The surface this binder covers is made mostly of loops, with a few strand residues between them, and it offers both nonpolar side chains and exposed backbone. It belongs to a DUF1684 domain-containing protein from Actinomycetes.

Target sequence: MYEPDPRWVREGRFLPFDTPRPVTVGPAVEGLEHVYDSPGQIEFEPAGTRHRLTAFNGSAPGSLMVLFTDRTSGVTTYAANRSLQIAAPDAEGRVTIDFNRAGNLPCAYTDLATCPLPPAENRLPIAVEAGEKIPLERAGRP

Starting minibinder, 70 residues: QNLRFMYENQMQLWQRVIYILETSGDLDAVYREIDKFVEELRKNGFSEKEAREFRKAFRRFFKREAKRYQ

This is the structural model for those sequences.
Amino acid sequence: MYEPDPRWVREGRFLPFDTPRPVTVGPAVEGLEHVYDSPGQIEFEPAGTRHRLTAFNGSAPGSLMVLFTDRTSGVTTYAANRSLQIAAPDAEGRVTIDFNRAGNLPCAYTDLATCPLPPAENRLPIAVEAGEKIPLERAGRP
Amino acid sequence: QNLRFMYENQMQLWQRVIYILETSGDLDAVYREIDKFVEELRKNGFSEKEAREFRKAFRRFFKREAKRYQ
Repeated sequence: MYEPDPRWVREGRFLPFDTPRPVTVGPAVEGLEHVYDSPGQIEFEPAGTRHRLTAFNGSAPGSLMVLFTDRTSGVTTYAANRSLQIAAPDAEGRVTIDFNRAGNLPCAYTDLATCPLPPAENRLPIAVEAGEKIPLERAGRP
Repeated sequence: QNLRFMYENQMQLWQRVIYILETSGDLDAVYREIDKFVEELRKNGFSEKEAREFRKAFRRFFKREAKRYQ
């Protein structure tokens, strides 16, 4: 884990789609794909540059989940993805994005799980130096 | 064939388990969900050995994750 840093708690806006939009999510293995419905996108400005992350439905009703990579991926954090659970947007569509809570999926810990790859727009061109790092069991592996 | 079942269903398992951790923190309920999923893996081409290894890995993972929701 990175040391928690309040600078990685960001405000953003949820931009809902008129109807749920199908988004194809594939693992690294060719020919395996799954289509998830996306309720919309989350917009935020992590260094004065606007980014939009495609969101999926989260674990709780109305909540959102984001799969992403960034410039730390494959360096200090797990290469394939990290995930965020994001609380349901408020009445004005505001969300809080706490990158300190970015976590690994089971596929970071075991080859028995298949890693979903984030949508291309969720590959952030910045270094998100917050949240969970490469698991100790996997540290030093290529 | 069994990789397709795993990929198509693992995110649903993960989301359900995270919901349990967020709402109650009931690790026994988490383990029951994992065990149900493992039984489906056996029906969908996983060997007994693979199913045991999956159960062990996922129970370990979510036991670790539970600390994040305390």

The binder meets the target with its first and third helices. Every structure and binding verdict here comes from computation, not from experiment. Each mutant is made from the best design so far, called the parent sequence.

Which binds the target more tightly, the E8K mutant or the parent sequence?

Prediction: Neither; they look equivalent. Position 8, on the first helix, rests against target His34 with either charge, so charge seems to matter little here. Glu8 stays.

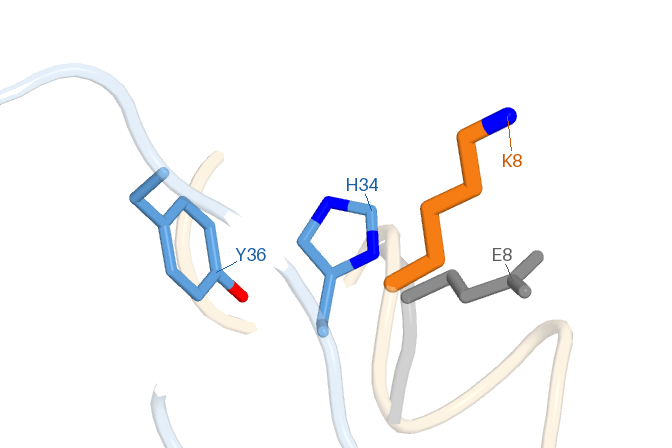
E8K beside target His34 and Tyr36, with the old side chain gray, the new one orange and target residues blue. Here and below, any dashes link polar atoms that lie close in one sampled model; a bond that most other predictions lack is treated as absent in the text.

Does F61D improve binding to the target?

Prediction: No, it makes binding worse. Phe61, on the third helix, lies against target Asn104, Leu105, Pro106 and Tyr109. The mutant cannot be placed reliably, but a small, charged aspartate is probably a poor cover for this largely nonpolar patch. The substitution is dropped.

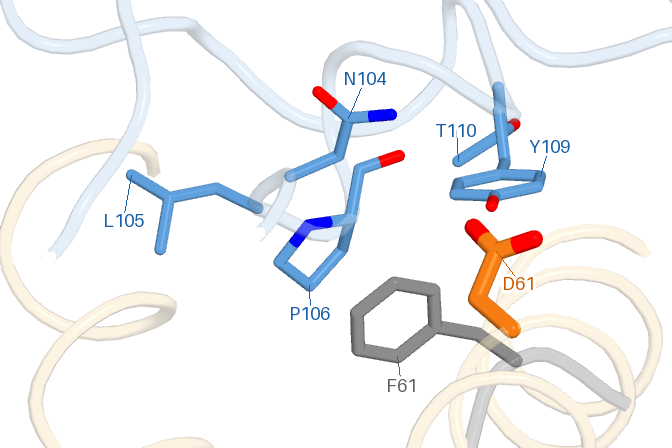
F61D laid onto the parent's pose, near target Asn104, Leu105, Pro106 and Tyr109.

Does the F54K mutant retain, exceed or fall short of the parent's binding?

Prediction: It retains it. In the third helix, the ring's contact with target Leu112 gives way to a hydrogen bond from lysine to that residue's backbone, perhaps an even trade. Phe54 stays.

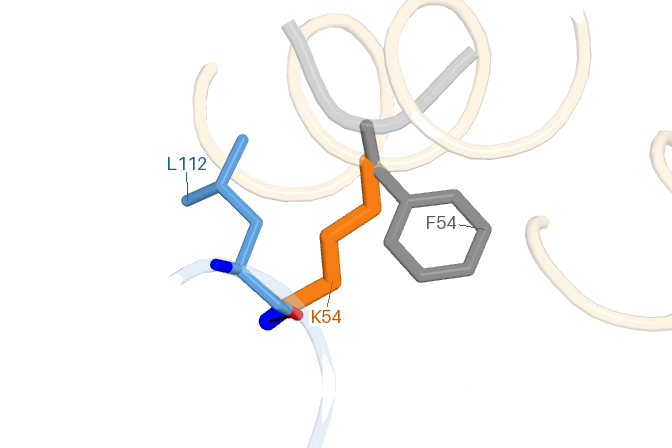
F54K beside target Leu112.

Would you expect L3Q to leave the target more firmly bound?

Prediction: No, just as firmly. Leu3, near the start of the first helix, only grazes target Leu32, and glutamine merely brushes target Val29, Leu32 and Thr114. Leu3 is kept.

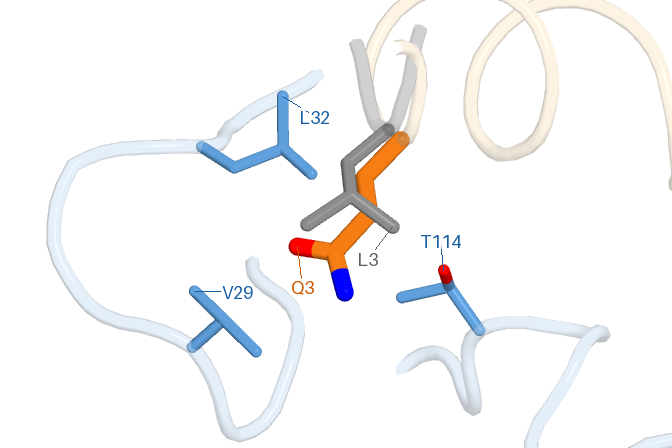
L3Q near target Val29, Leu32 and Thr114.

Compare the E50Y mutant with the parent sequence: which binds more tightly?

Prediction: The mutant. Glu50, on the third helix, hardly reaches target Leu112, whereas tyrosine packs against it and hydrogen-bonds to its backbone. A ring tipped with a hydroxyl can do both jobs, which may explain the gain, though first-helix contacts also shift. E50Y is carried forward.

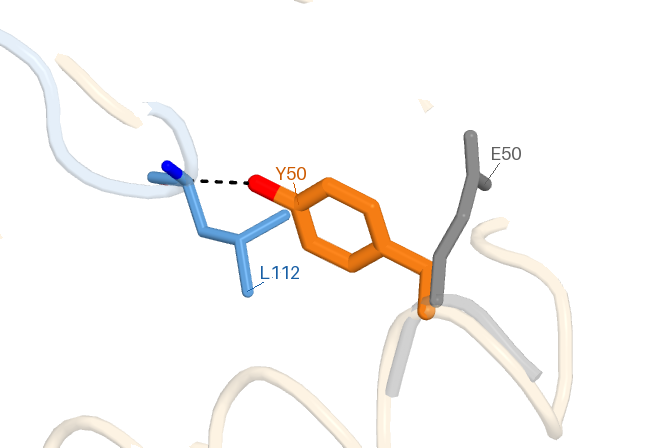
E50Y beside target Leu112.

Does E22Q strengthen binding?

Prediction: Yes. Both side chains hydrogen-bond from the first helix to target Ser59, so the contacts do not explain the gain. Possibly a neutral amide is easier than a carboxylate to withdraw partly from water. E22Q joins the parent sequence.

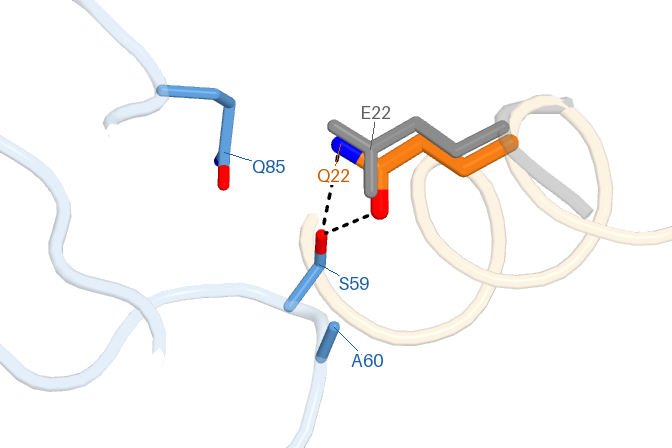
E22Q near target Ser59, Ala60 and Gln85.

Does R4E/Y7F match, exceed or fall short of the parent's binding?

Prediction: It matches it. On the first helix, Glu4 loses most of arginine's contact with target Leu32. Phe7 keeps target His34 and Thr114 but exchanges Val29 and Leu32 for Val25, Gly26, Pro27, Glu33 and Pro116. The effects may be small or may cancel, and neither substitution is kept.

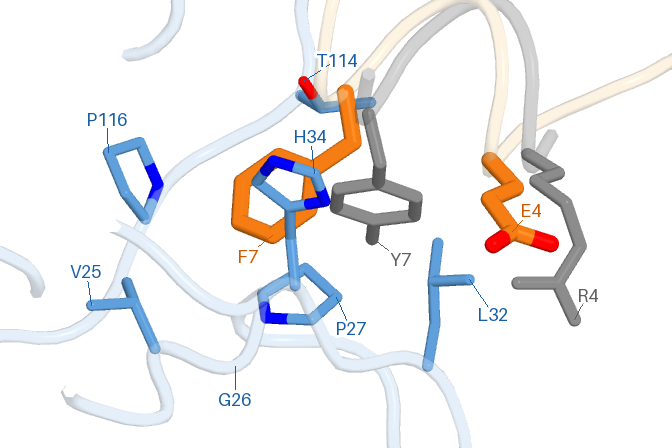
R4E/Y7F among target Val25, Pro27, Leu32, His34, Thr114 and Pro116.

Is the target held more firmly after Q10F?

Prediction: No, far less firmly. Gln10, on the first helix, touches target Ala113 and hydrogen-bonds to Thr114. Phenylalanine cannot make that bond and lies against target Pro106 and Cys115 instead, apparently a poor exchange. Gln10 stays.

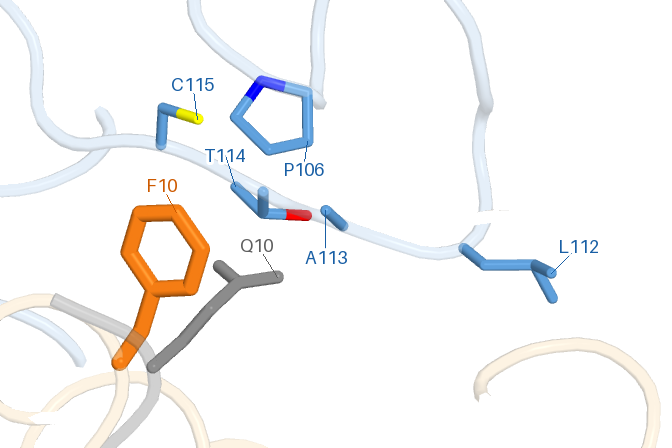
Q10F near target Pro106, Ala113, Thr114 and Cys115.

Which is the tighter binder, W14Y/F61Y or the parent sequence?

Prediction: The mutant. On the first helix, Tyr14 keeps tryptophan's contacts with target Leu105 and Pro106 but gives up Met65 and Ser83, while binder Met11 picks up target Met65. Tyr61 preserves the phenylalanine's packing and adds a hydrogen bond to the backbone of target Asn104. This comparison cannot divide the credit, and both substitutions go forward.

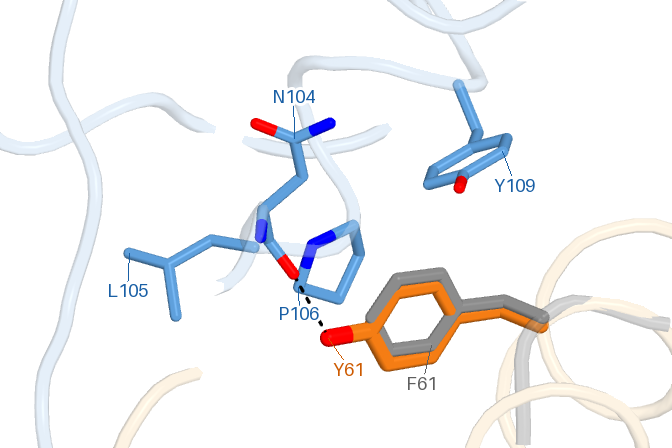
F61Y beside target Asn104, Leu105, Pro106 and Tyr109.

Does Y50K/R64M improve binding?

Prediction: No, it weakens it. Lys50 loses tyrosine's hydrogen bond and nearly all its contact with target Leu112. Further along the third helix, Met64 still touches target Tyr109 but cannot replace arginine's salt bridge to Glu137. Either loss could be responsible, and the parent sequence stands.

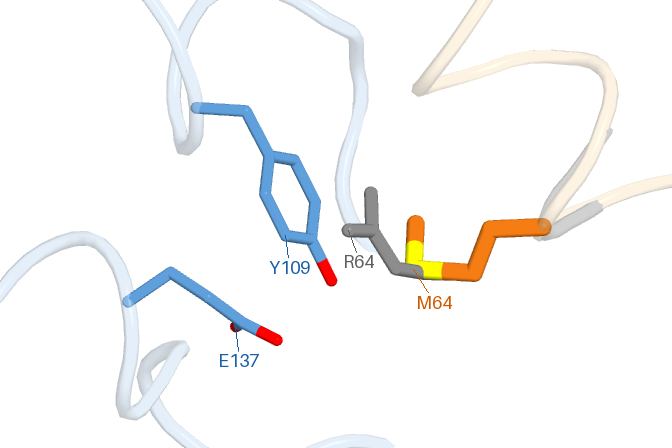
R64M beside target Tyr109 and Glu137.

Does E65D/R68I retain, exceed or fall short of the parent's binding?

Prediction: It falls far short. At the end of the third helix, Asp65 withdraws from the like charge of target Glu132, while Ile68 loses arginine's hydrogen bond to the backbone of target Arg101. Easing a repulsion should help, so the lost bond is the likelier cause, though neither substitution is tested alone. Both are discarded.

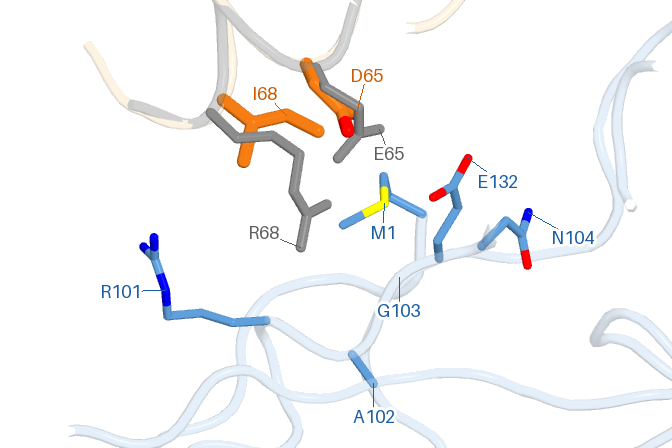
E65D/R68I near target Arg101, Ala102, Gly103 and Glu132.

Would Y14F/F58S leave the target more firmly bound?

Prediction: No, much less firmly. In the parent, Tyr14 covers target Leu105 and Pro106, and third-helix Phe58 covers Pro106 and Ala113. The mutant has no trustworthy modelled arrangement. Losing a whole ring at 58 plausibly costs more than losing a hydroxyl at 14, but the effects are not separated. Neither substitution is kept.

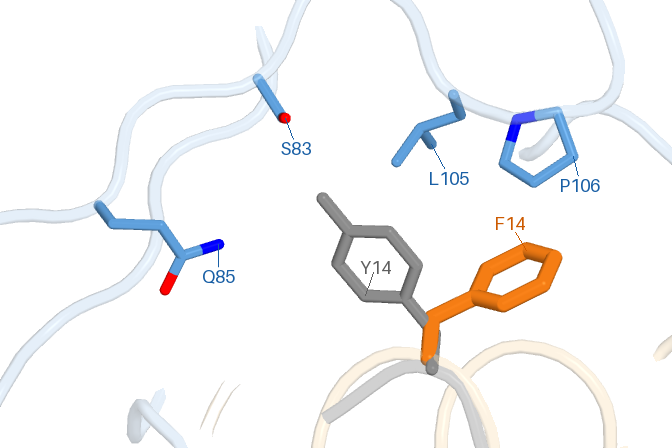
Y14F near target Ser83, Gln85, Leu105 and Pro106.

Compare I18Y with the parent sequence: which binds more tightly?

Prediction: The parent, by a wide margin. Ile18, on the first helix, fits against target Ser59 and Gln85, which tyrosine only skims. Binder Gln15 also loses its hydrogen bond to Gln85, and binder Gln10 and Met11 lose some packing, suggesting that the bulky ring unsettles the helix's fit. Ile18 stays.

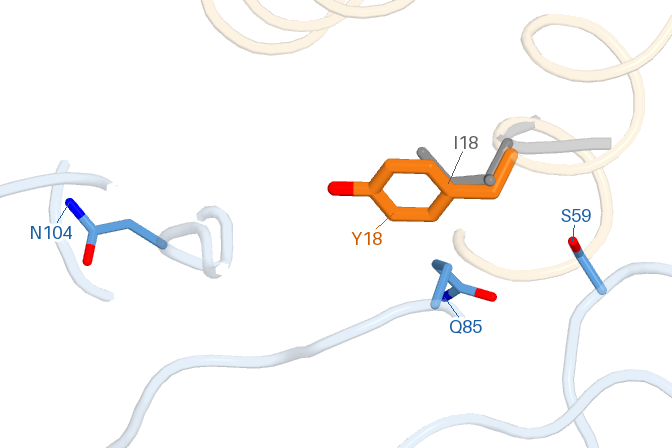
I18Y near target Ser59, Gln85 and Asn104.

Does Q10N improve binding?

Prediction: No, it makes binding worse. Gln10 packs against target Ala113 and Thr114, hydrogen-bonding to the threonine's side chain and backbone. Asparagine has the same amide but is one carbon shorter, and makes neither bond. Reach seems to matter, even though binder Tyr7 gains backbone bonds to target Val25 and Gly26. Gln10 is retained.

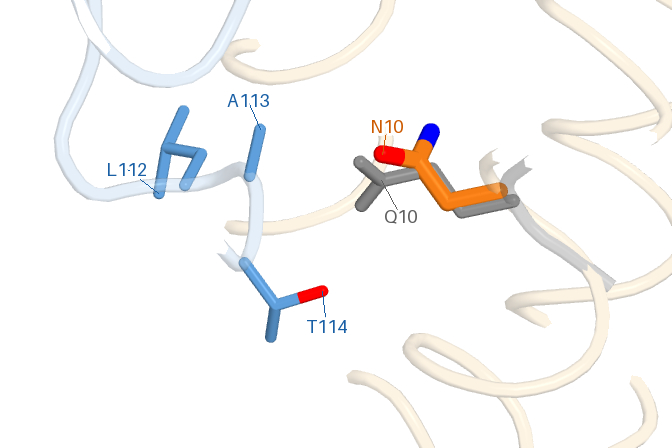
Q10N beside target Leu112, Ala113 and Thr114.

Does R4K/Q15L keep, surpass or fall below the parent's binding?

Prediction: It keeps it. Lys4 loses arginine's bond to the backbone of target Gly31 and just brushes His34. Leu15 still lies against target Gly58 and Ser59 but forfeits hydrogen bonds to Gln85 and the backbones of Asn57 and Ser59. The contacts do not explain this tolerance. The parent sequence is unchanged.

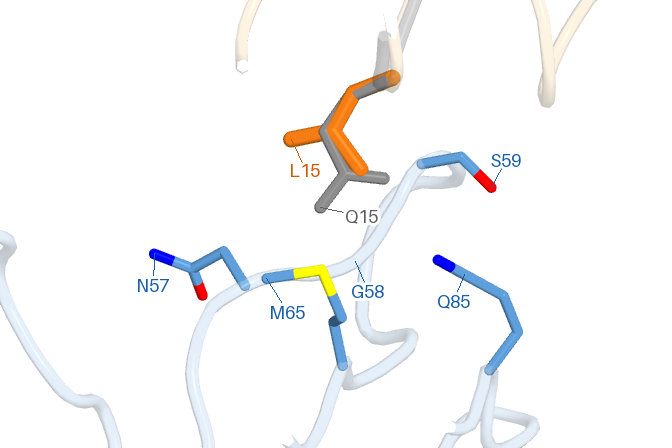
Q15L near target Asn57, Gly58, Ser59 and Gln85.

Do you expect Y14L to leave the target held more firmly?

Prediction: No, less firmly. Tyr14 rests on target Leu105 and Pro106, which leucine scarcely reaches. Being nonpolar seems insufficient without a ring's breadth. Tyr14 stays.

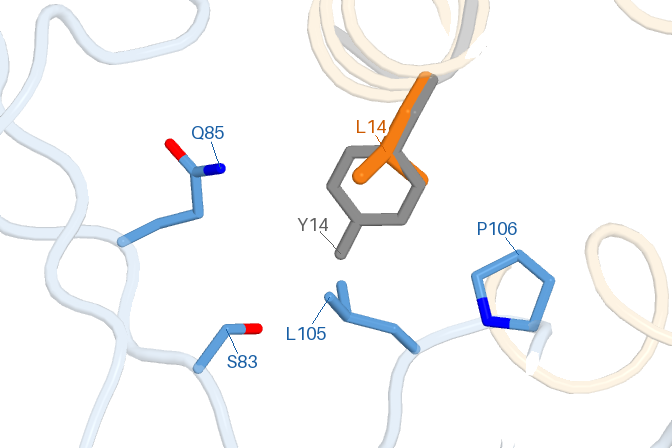
Y14L near target Ser83, Gln85, Leu105 and Pro106.

Which binds more tightly, the R4Q mutant or the parent sequence?

Prediction: The mutant. Arg4 hydrogen-bonds to the backbone of target Gly31, whereas glutamine bonds to the backbone of target Glu33 and also packs against Leu32. The shorter, neutral side chain may fit this loop more closely. R4Q is carried forward.

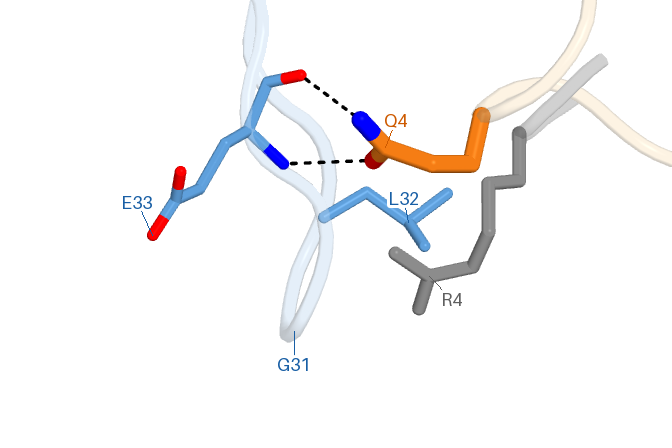
R4Q beside target Gly31, Leu32 and Glu33.

Does Y61F improve binding?

Prediction: No, it makes binding worse. Phe61 keeps the packing against target Asn104, Leu105, Pro106 and Tyr109 but loses the bond to the Asn104 backbone. Only the hydroxyl differs, which suggests that this bond also contributes to the gain from W14Y/F61Y. Tyr61 stays.

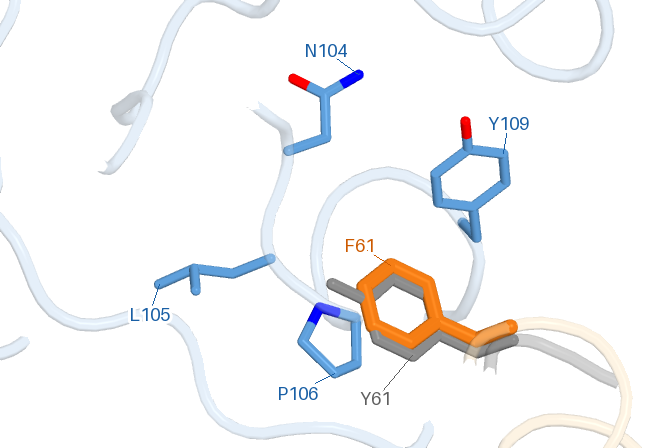
Y61F beside target Asn104, Leu105, Pro106 and Tyr109.

The best design carries R4Q/W14Y/E22Q/E50Y/F61Y. It has a confidently modelled interface and is predicted to bind far better than the start.

Final sequence: QNLQFMYENQMQLYQRVIYILQTSGDLDAVYREIDKFVEELRKNGFSEKYAREFRKAFRRYFKREAKRYQ

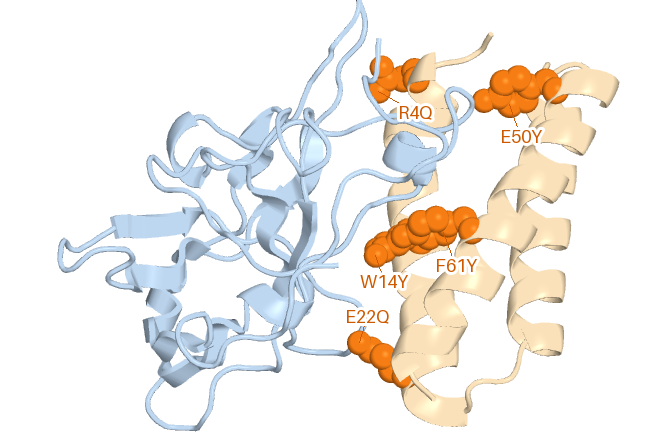
The final complex, with the target pale blue, the binder pale orange and side chains that differ from the start as orange spheres.

For this target, the predictions favor aromatic rings over the stretch from Asn104 to Thr114, together with hydrogen bonds to its backbone. On the binder, that means tyrosine at 50 and 61, a ring at 14, probably Phe58, and the full reach of glutamine at 10. They also favor neutral glutamines at 4 and 22 and a compact isoleucine at 18. Arg64 and Arg68 look worth keeping, though the evidence comes from paired substitutions. Binder positions 3, 7, 8, 15 and 54 tolerate the changes tried. The predictions argue against aspartate or a missing hydroxyl at 61, leucine at 14, a shorter amide at 10, and bulky rings at 10 or 18.